# Tuning a nanobody against maltose O-acetyltransferase

The target is maltose O-acetyltransferase: MIQPPFFCDYGYNIHAGPGVFMNFNCVILDVCPVYIGAGTMFGPAVQVLTATHPIDAAERARGPEYAKPIRIGRDCWIGGAAIIQPGVTIGDRCIVGAGAVVTKDVPDDTIVVGNPARPLVK

The starting nanobody, numbered sequentially along its chain, is: QVQLQESGGGLVQAGGSLRLSCAASEHIPGIILLGWFRQAPGKEREFVAAIEWIDGSTYYADSVKGRFTISRDNAKRTQYLQMSSLKPEDTAVYYCAAWAAVEEDEYVRAKKYWGQGTQVTVSS

Backbone model:
Amino acid sequence: MIQPPFFCDYGYNIHAGPGVFMNFNCVILDVCPVYIGAGTMFGPAVQVLTATHPIDAAERARGPEYAKPIRIGRDCWIGGAAIIQPGVTIGDRCIVGAGAVVTKDVPDDTIVVGNPARPLVK
Amino acid sequence: QVQLQESGGGLVQAGGSLRLSCAASEHIPGIILLGWFRQAPGKEREFVAAIEWIDGSTYYADSVKGRFTISRDNAKRTQYLQMSSLKPEDTAVYYCAAWAAVEEDEYVRAKKYWGQGTQVTVSS
């Protein structure tokens, strides 16, 4: 279930399990495969970015794309405006805080918040 | 252990209304999101509605938008799904859910709780 507007590169590289919900304005750059487990929900304006460009200006000018698959487990809540960067694996039953920028893998049953996203601790 | 229990299901005529309730057996500290899902015979479970705990932002599946309203009553530890203009296609078992941040030692972990389900049947 995807509420428009919704934007992607190809569409065919997005593999979502049953019961997945995406609110409006989500973006999935599926240059590489994106896997989303069953029952996972996205708030509005979540960005799933399998591709990025090099920081080095000369390398960027040559036009290489860096793409790595993204995996999001089942039964997650991905808060609105969160950004998932290339190559990230998010486990099952995770919560990603609104506006979080996820740059590293997230283990099962973990809450991450902030930019860069960190596990929520006491 | 926290347990969720739905109530308010039953048989209703098309066009009718029904209010589902979901009560937690004890206070759930750290609630982030409350929601409802449904599963019709022979179909996979699907999202219906959700409400964020802090700011009350709501989300609805397109099939129920404008007809269903999710709400919560913190004092009673209860969430509600008000269903109006019911259609036979709304016939399903309805499950409530909660996502919470639970403190464990030095870490905060995500937990998701499910109810047992309540049957809603809409006759034509």

All structures and binding outcomes here are computed predictions, not assay results.

## 1. What do I32Y and K111A do together?

The binder's Ile32, in CDR1, rests against target Ile95, while Lys111, in CDR3, makes no lasting contact. The design is a much poorer predicted binder, with no reliable placement on the target. Tyrosine's bulk or the loss of lysine could be responsible, and the starting design remains the parent sequence.

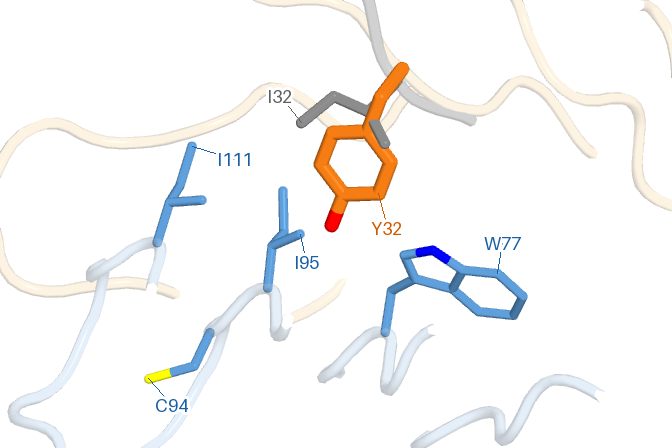
I32Y overlaid on the parent's pose near target Ile95 and Ile111, with the old side chain gray, the new one orange and target residues blue. In every panel, a dashed line is a polar contact in that particular model; the text counts only contacts that most of the models share.

## 2. How do G30S and K112L fare?

Gly30 in CDR1 has no stable target partner, and Lys112 in CDR3 forms a salt bridge with target Asp75. The pair is predicted to be beneficial and becomes the parent sequence. Ser30 stays uninvolved, while Leu112 still touches Asp75, so the salt bridge appears dispensable. The contacts do not explain the gain.

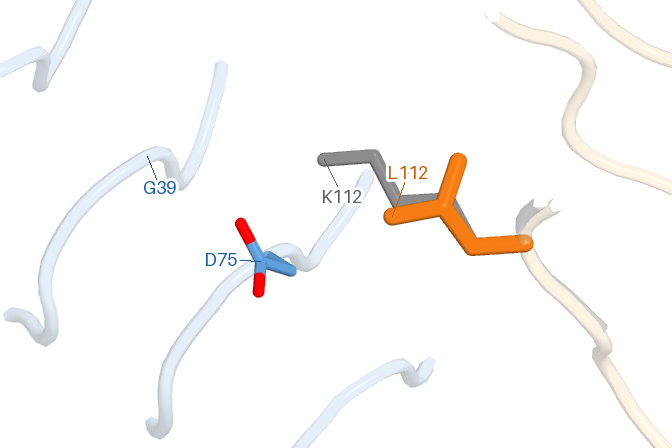
K112L beside target Gly39 and Asp75.

## 3. What comes of A100M and Y107M?

In CDR3, Ala100 grazes target Ile95 and Tyr107 leans on target Val121. These swaps are predicted to be neutral and are not kept. Met100 brushes target Ile95 and Ile111, Met107 only skims Val121, and binder Arg45 loses a salt bridge to target Asp75. Both positions seem able to accommodate a flexible, nonpolar side chain.

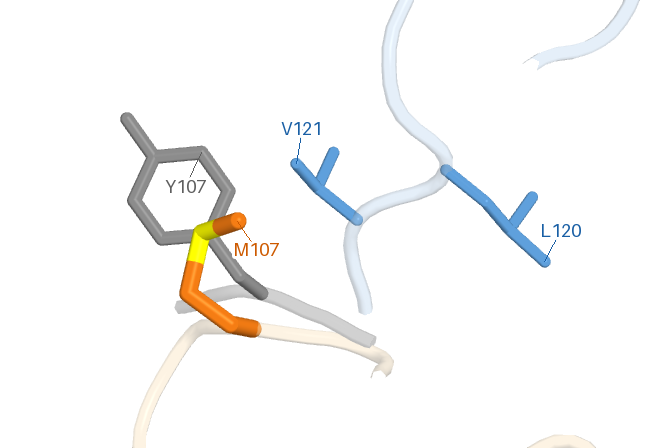
Y107M near target Leu120 and Val121.

## 4. What about Y107D with A110V?

Tyr107 contacts target Val121. Ala110, also in CDR3, nestles among target Cys94, Ile95, Asp109 and Ile111, with a backbone hydrogen bond to Asp109. The result is a far poorer predicted binder that lacks a dependable pose. Branched valine may crowd this niche, or aspartate may sit badly beside nonpolar Val121.

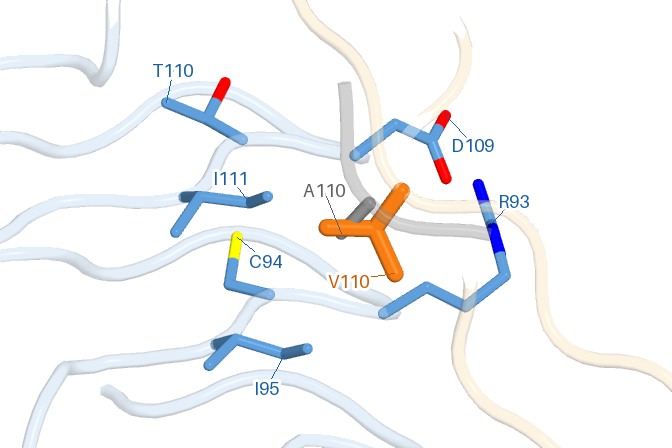
A110V among target Cys94, Ile95, Asp109 and Ile111.

## 5. Where do L33P, Y107M and A110P lead?

Leu33 in CDR1 lies against target Trp77, Tyr107 meets target Val121, and Ala110 pairs its backbone with target Asp109. The combination is predicted to be strongly deleterious, leaving the pose uncertain. Since Y107M was tolerated earlier, the prolines are likelier causes: they restrict the backbone and lack an amide hydrogen to donate.

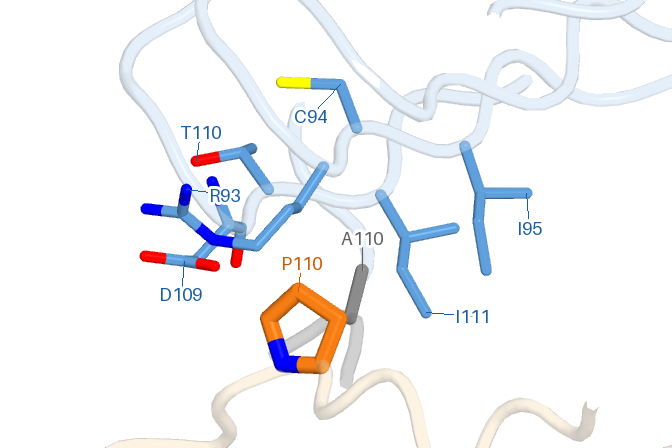
A110P overlaid on the parent's pose near target Cys94, Ile95 and Asp109.

## 6. How does the binder take I32A, E52M and V108F?

Ile32 touches target Ile95, and Glu52 in CDR2 touches target Trp77. Val108 in CDR3 sits against target Leu120, Val121 and Lys122, hydrogen bonding to Leu120 through its backbone. This is a much poorer predicted binder, without a trustworthy pose. Three contact sites change in size or polarity at once, so none can be singled out.

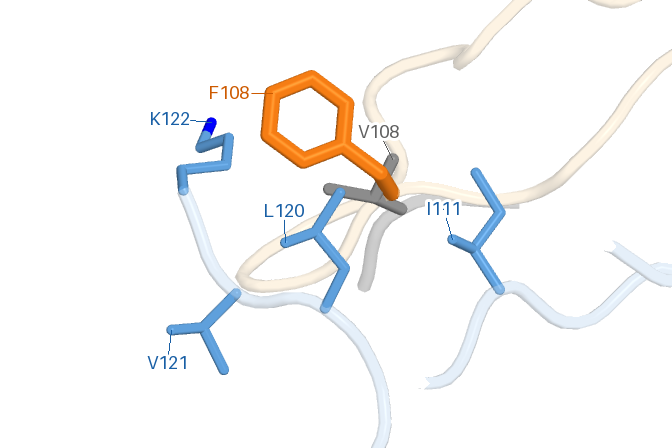
V108F beside target Ile111, Leu120, Val121 and Lys122.

## 7. What happens with I32V and R109F?

Ile32 meets target Ile95, while the binder's Arg109, in CDR3, lightly touches the target from Asp108 to Ile111. The swaps are predicted to be highly deleterious. Val32 still reaches Ile95, and Phe109 grazes only target Asp109 and Ile111. Removing a positive charge near two aspartates is a plausible cost, though neither swap is tested alone.

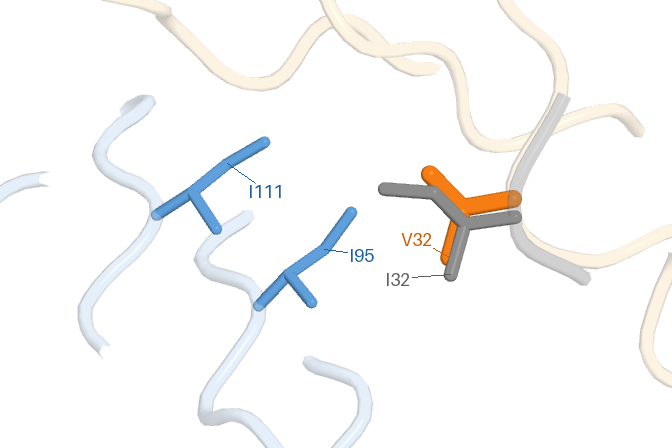
I32V beside target Ile95 and Ile111.

## 8. What is the effect of I32L, A100G and V108D?

Ile32 contacts target Ile95, Ala100 skims it, and Val108 lies along target residues Leu120 to Lys122. The design is a far poorer predicted binder and has no convincing pose. Aspartate would put a charge against largely nonpolar neighbors, although glycine's flexibility or leucine's shape could also matter.

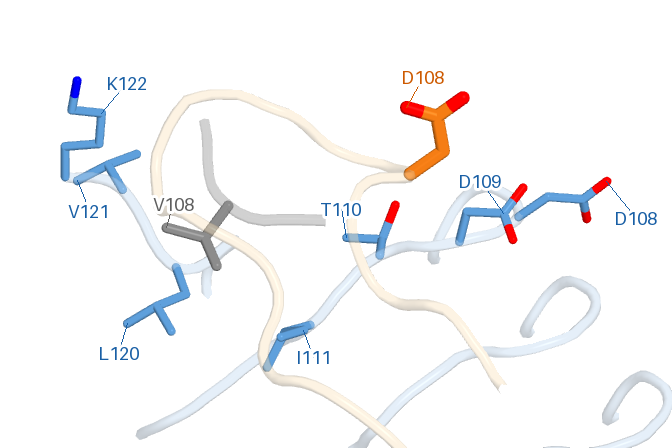
V108D overlaid on the parent's pose near target Ile111, Leu120, Val121 and Lys122.

## 9. How do I32Y, D105G and L112I combine?

Ile32 rests on target Ile95, Asp105 in CDR3 makes a backbone hydrogen bond to target Lys122, and Leu112 touches target Asp75. Together the swaps give a better predicted binder, which becomes the parent sequence.

Tyr32 spans target Ile95 and Ile111, Ile112 adds target Arg93, and Gly105 keeps the bond to Lys122, which needs no side chain. The broader packing may outweigh two lost backbone hydrogen bonds, from binder Tyr60 to target Gln3 and binder Val108 to target Leu120. Tyrosine's fit here also shifts suspicion in design 1 toward K111A.

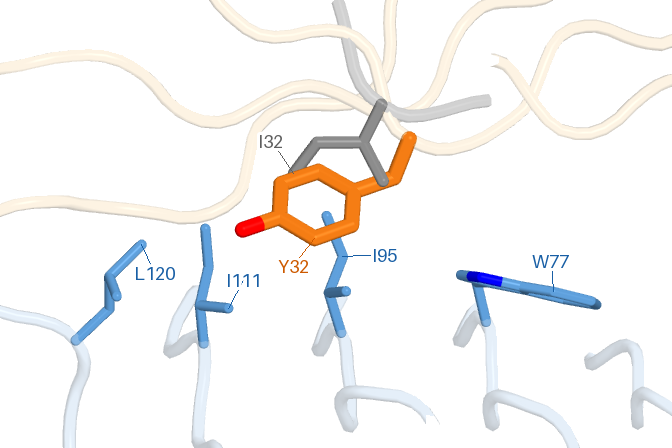
I32Y near target Trp77, Ile95, Ile111 and Leu120.

## 10. What do P29S and I112L change?

Pro29 in CDR1 has no regular contact, while Ile112 touches target Asp75 and Arg93. The pair is predicted to be neutral, so the parent sequence stands. Ser29 gains no partner and Leu112 keeps only Asp75, suggesting that the Arg93 contact adds little.

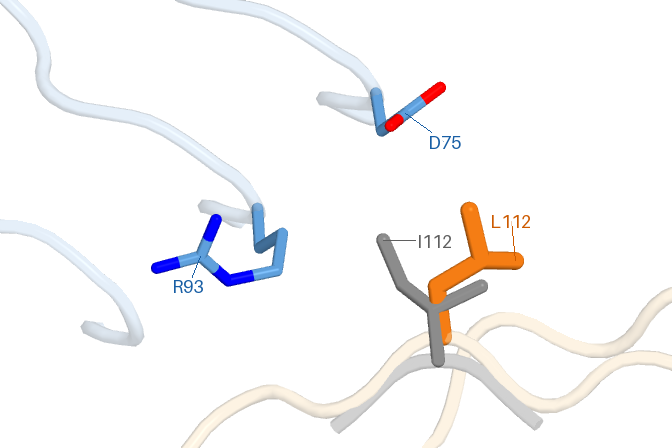
I112L beside target Asp75 and Arg93.

## 11. And K111A with I112L?

The binder's Lys111 has no consistent partner, and Ile112 again starts against target Asp75 and Arg93. This pairing is predicted to be severely deleterious, with no credible pose. I112L was just tolerated, which points to K111A. Contacts do not explain why, but the lysine might support CDR3's shape or complement the target's nearby acidic residues.

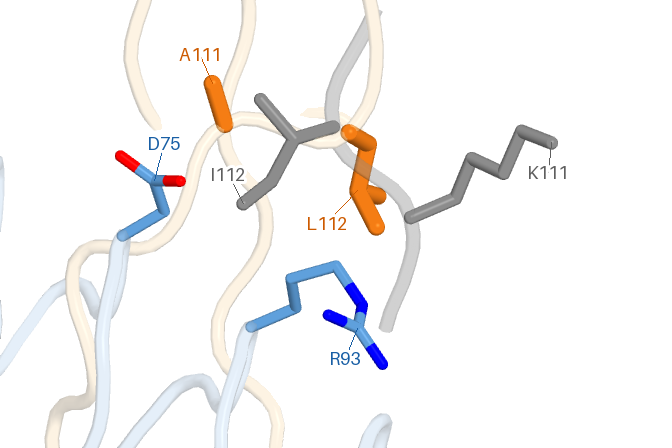
I112L and K111A overlaid on the parent's pose near target Asp75 and Arg93.

## 12. What follows from L33I and A110H?

Leu33 contacts target Met41 and Trp77, while Ala110 is surrounded by target Cys94, Ile95 and Asp109 to Ile111. A much poorer predicted binder results, its placement unresolved. Isoleucine is a conservative replacement, whereas histidine's ring probably demands more room than alanine's niche offers.

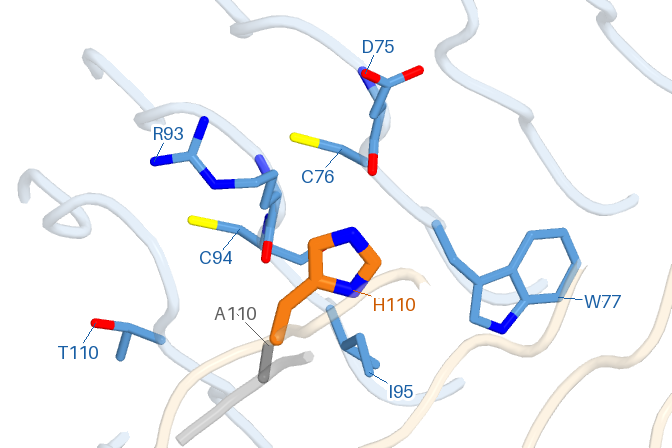
A110H overlaid on the parent's pose near target Arg93, Cys94, Ile95 and Thr110.

## 13. How do Y59D, G105I and I112L play out?

Tyr59 in CDR2 covers target Phe21, Asn23 and Pro44. Gly105 bonds to target Lys122, and Ile112 meets target Asp75 and Arg93. The trio is predicted to be strongly deleterious, and no pose is well supported. Aspartate likely cannot replace the aromatic ring's packing, and isoleucine may constrain the loop at position 105.

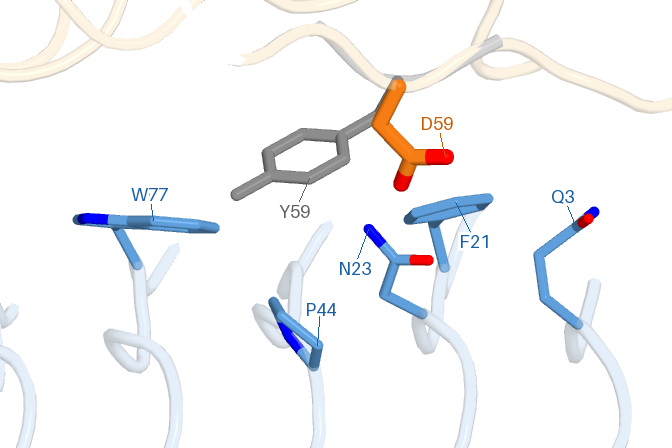
Y59D overlaid on the parent's pose near target Phe21, Asn23 and Pro44.

## 14. What do Y32V and L33I bring?

Tyr32 lies across target Ile95 and Ile111, and Leu33 touches target Met41 and Trp77. The design is a better predicted binder and takes over as the parent sequence.

Val32 keeps only Ile95, and Ile33 only Trp77. Elsewhere, binder Arg45 gains a backbone hydrogen bond with target Gly19, binder Trp99 reaches target Asp75, and target Ile111 trades binder Ala110 for Val108. A more compact CDR1 may let the nanobody settle differently. The result also makes R109F and A110H the likelier problems in designs 7 and 12.

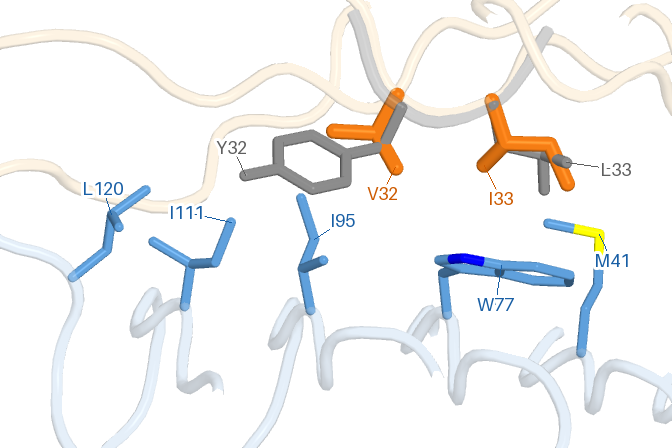
Y32V and L33I near target Met41, Trp77, Ile95 and Ile111.

## 15. What is the result of A110F and I112V?

Ala110 fits against target Cys94, Ile95, Asp109 and Thr110, and Ile112 against target Asp75 and Arg93. The swaps yield a far poorer predicted binder with no reliable pose. Valine's effect is not isolated, but phenylalanine follows valine, proline and histidine at position 110, suggesting a site too tight for larger residues.

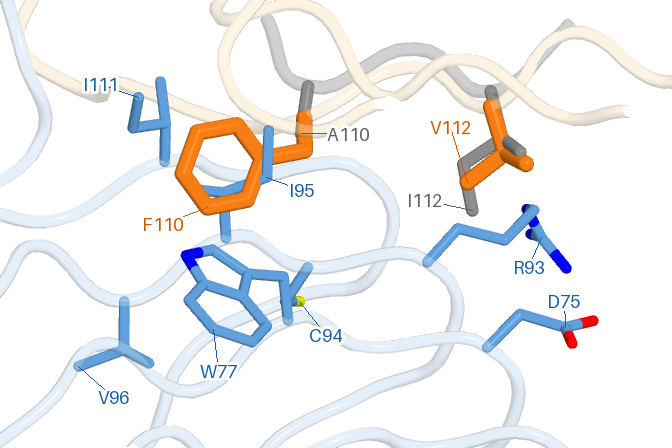
A110F and I112V overlaid on the parent's pose near target Asp75, Arg93, Cys94 and Ile95.

## 16. How do E52Y and E106G turn out?

Glu52 rests against target Trp77, and Glu106 in CDR3 brushes target Lys122. The pair is predicted to be highly deleterious and is dropped. Gly106 still grazes Lys122, but Tyr52 holds no lasting contact.

Binder Ala50, Asp62 and Ala110 gain packing against target Trp77, Gln3 and Ile111, respectively. However, binder Arg45 loses its bond to target Gly19, Tyr59 leaves target Phe21, and Trp99 leaves target Met41. This suggests a less favorable seating, which either swap could cause.

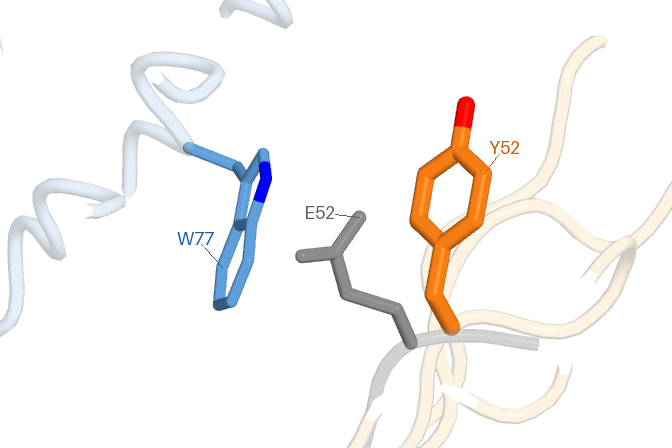
E52Y near target Trp77.

## What this target wants from a binder

Design 14 is the best overall, a far better predicted binder than the start, with a confidently modelled interface. It carries G30S, I32V, L33I, D105G and K112I.

Its sequence is: QVQLQESGGGLVQAGGSLRLSCAASEHIPSIVILGWFRQAPGKEREFVAAIEWIDGSTYYADSVKGRFTISRDNAKRTQYLQMSSLKPEDTAVYYCAAWAAVEEGEYVRAKIYWGQGTQVTVSS

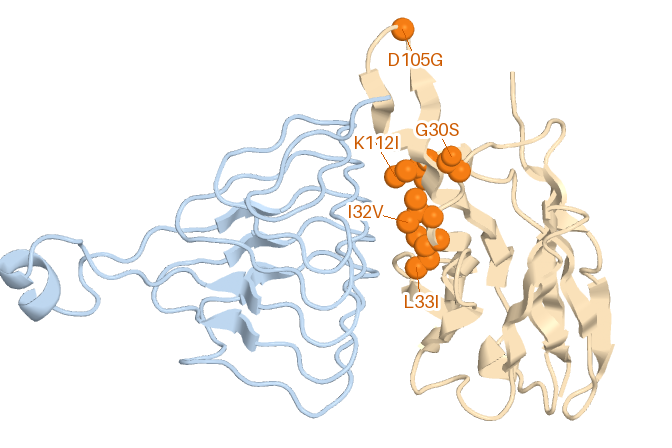
The final complex, with the target pale blue, the binder pale orange and side chains that differ from the start as orange spheres.

The predictions favor nonpolar packing across target Phe21, Met41, Trp77 and Ile95. The binder supplies it through aromatic Phe37, Phe47, Tyr59 and Trp99, with compact Val32 and Ile33 alongside, although position 32 can also hold tyrosine. Glu52 adds contact with Trp77, while framework Arg45 bonds to target Gly19 and Asp75, and Tyr60, Asp62 and Lys65 bond to target Gln3.

In CDR3, the predictions favor a small alanine at 110, backbone-bonded to target Asp109, and a modest nonpolar valine at 108. Arg109, which forms a salt bridge with target Asp109, and Lys111 both appear worth keeping. Position 112 takes leucine or isoleucine, and glycine suffices at 105.

The predictions argue against bulk or proline at 110, a ring or negative charge at 108, aspartate at 59, and replacing Glu52, Arg109 or Lys111. Because every design combines swaps, each of these preferences remains an inference.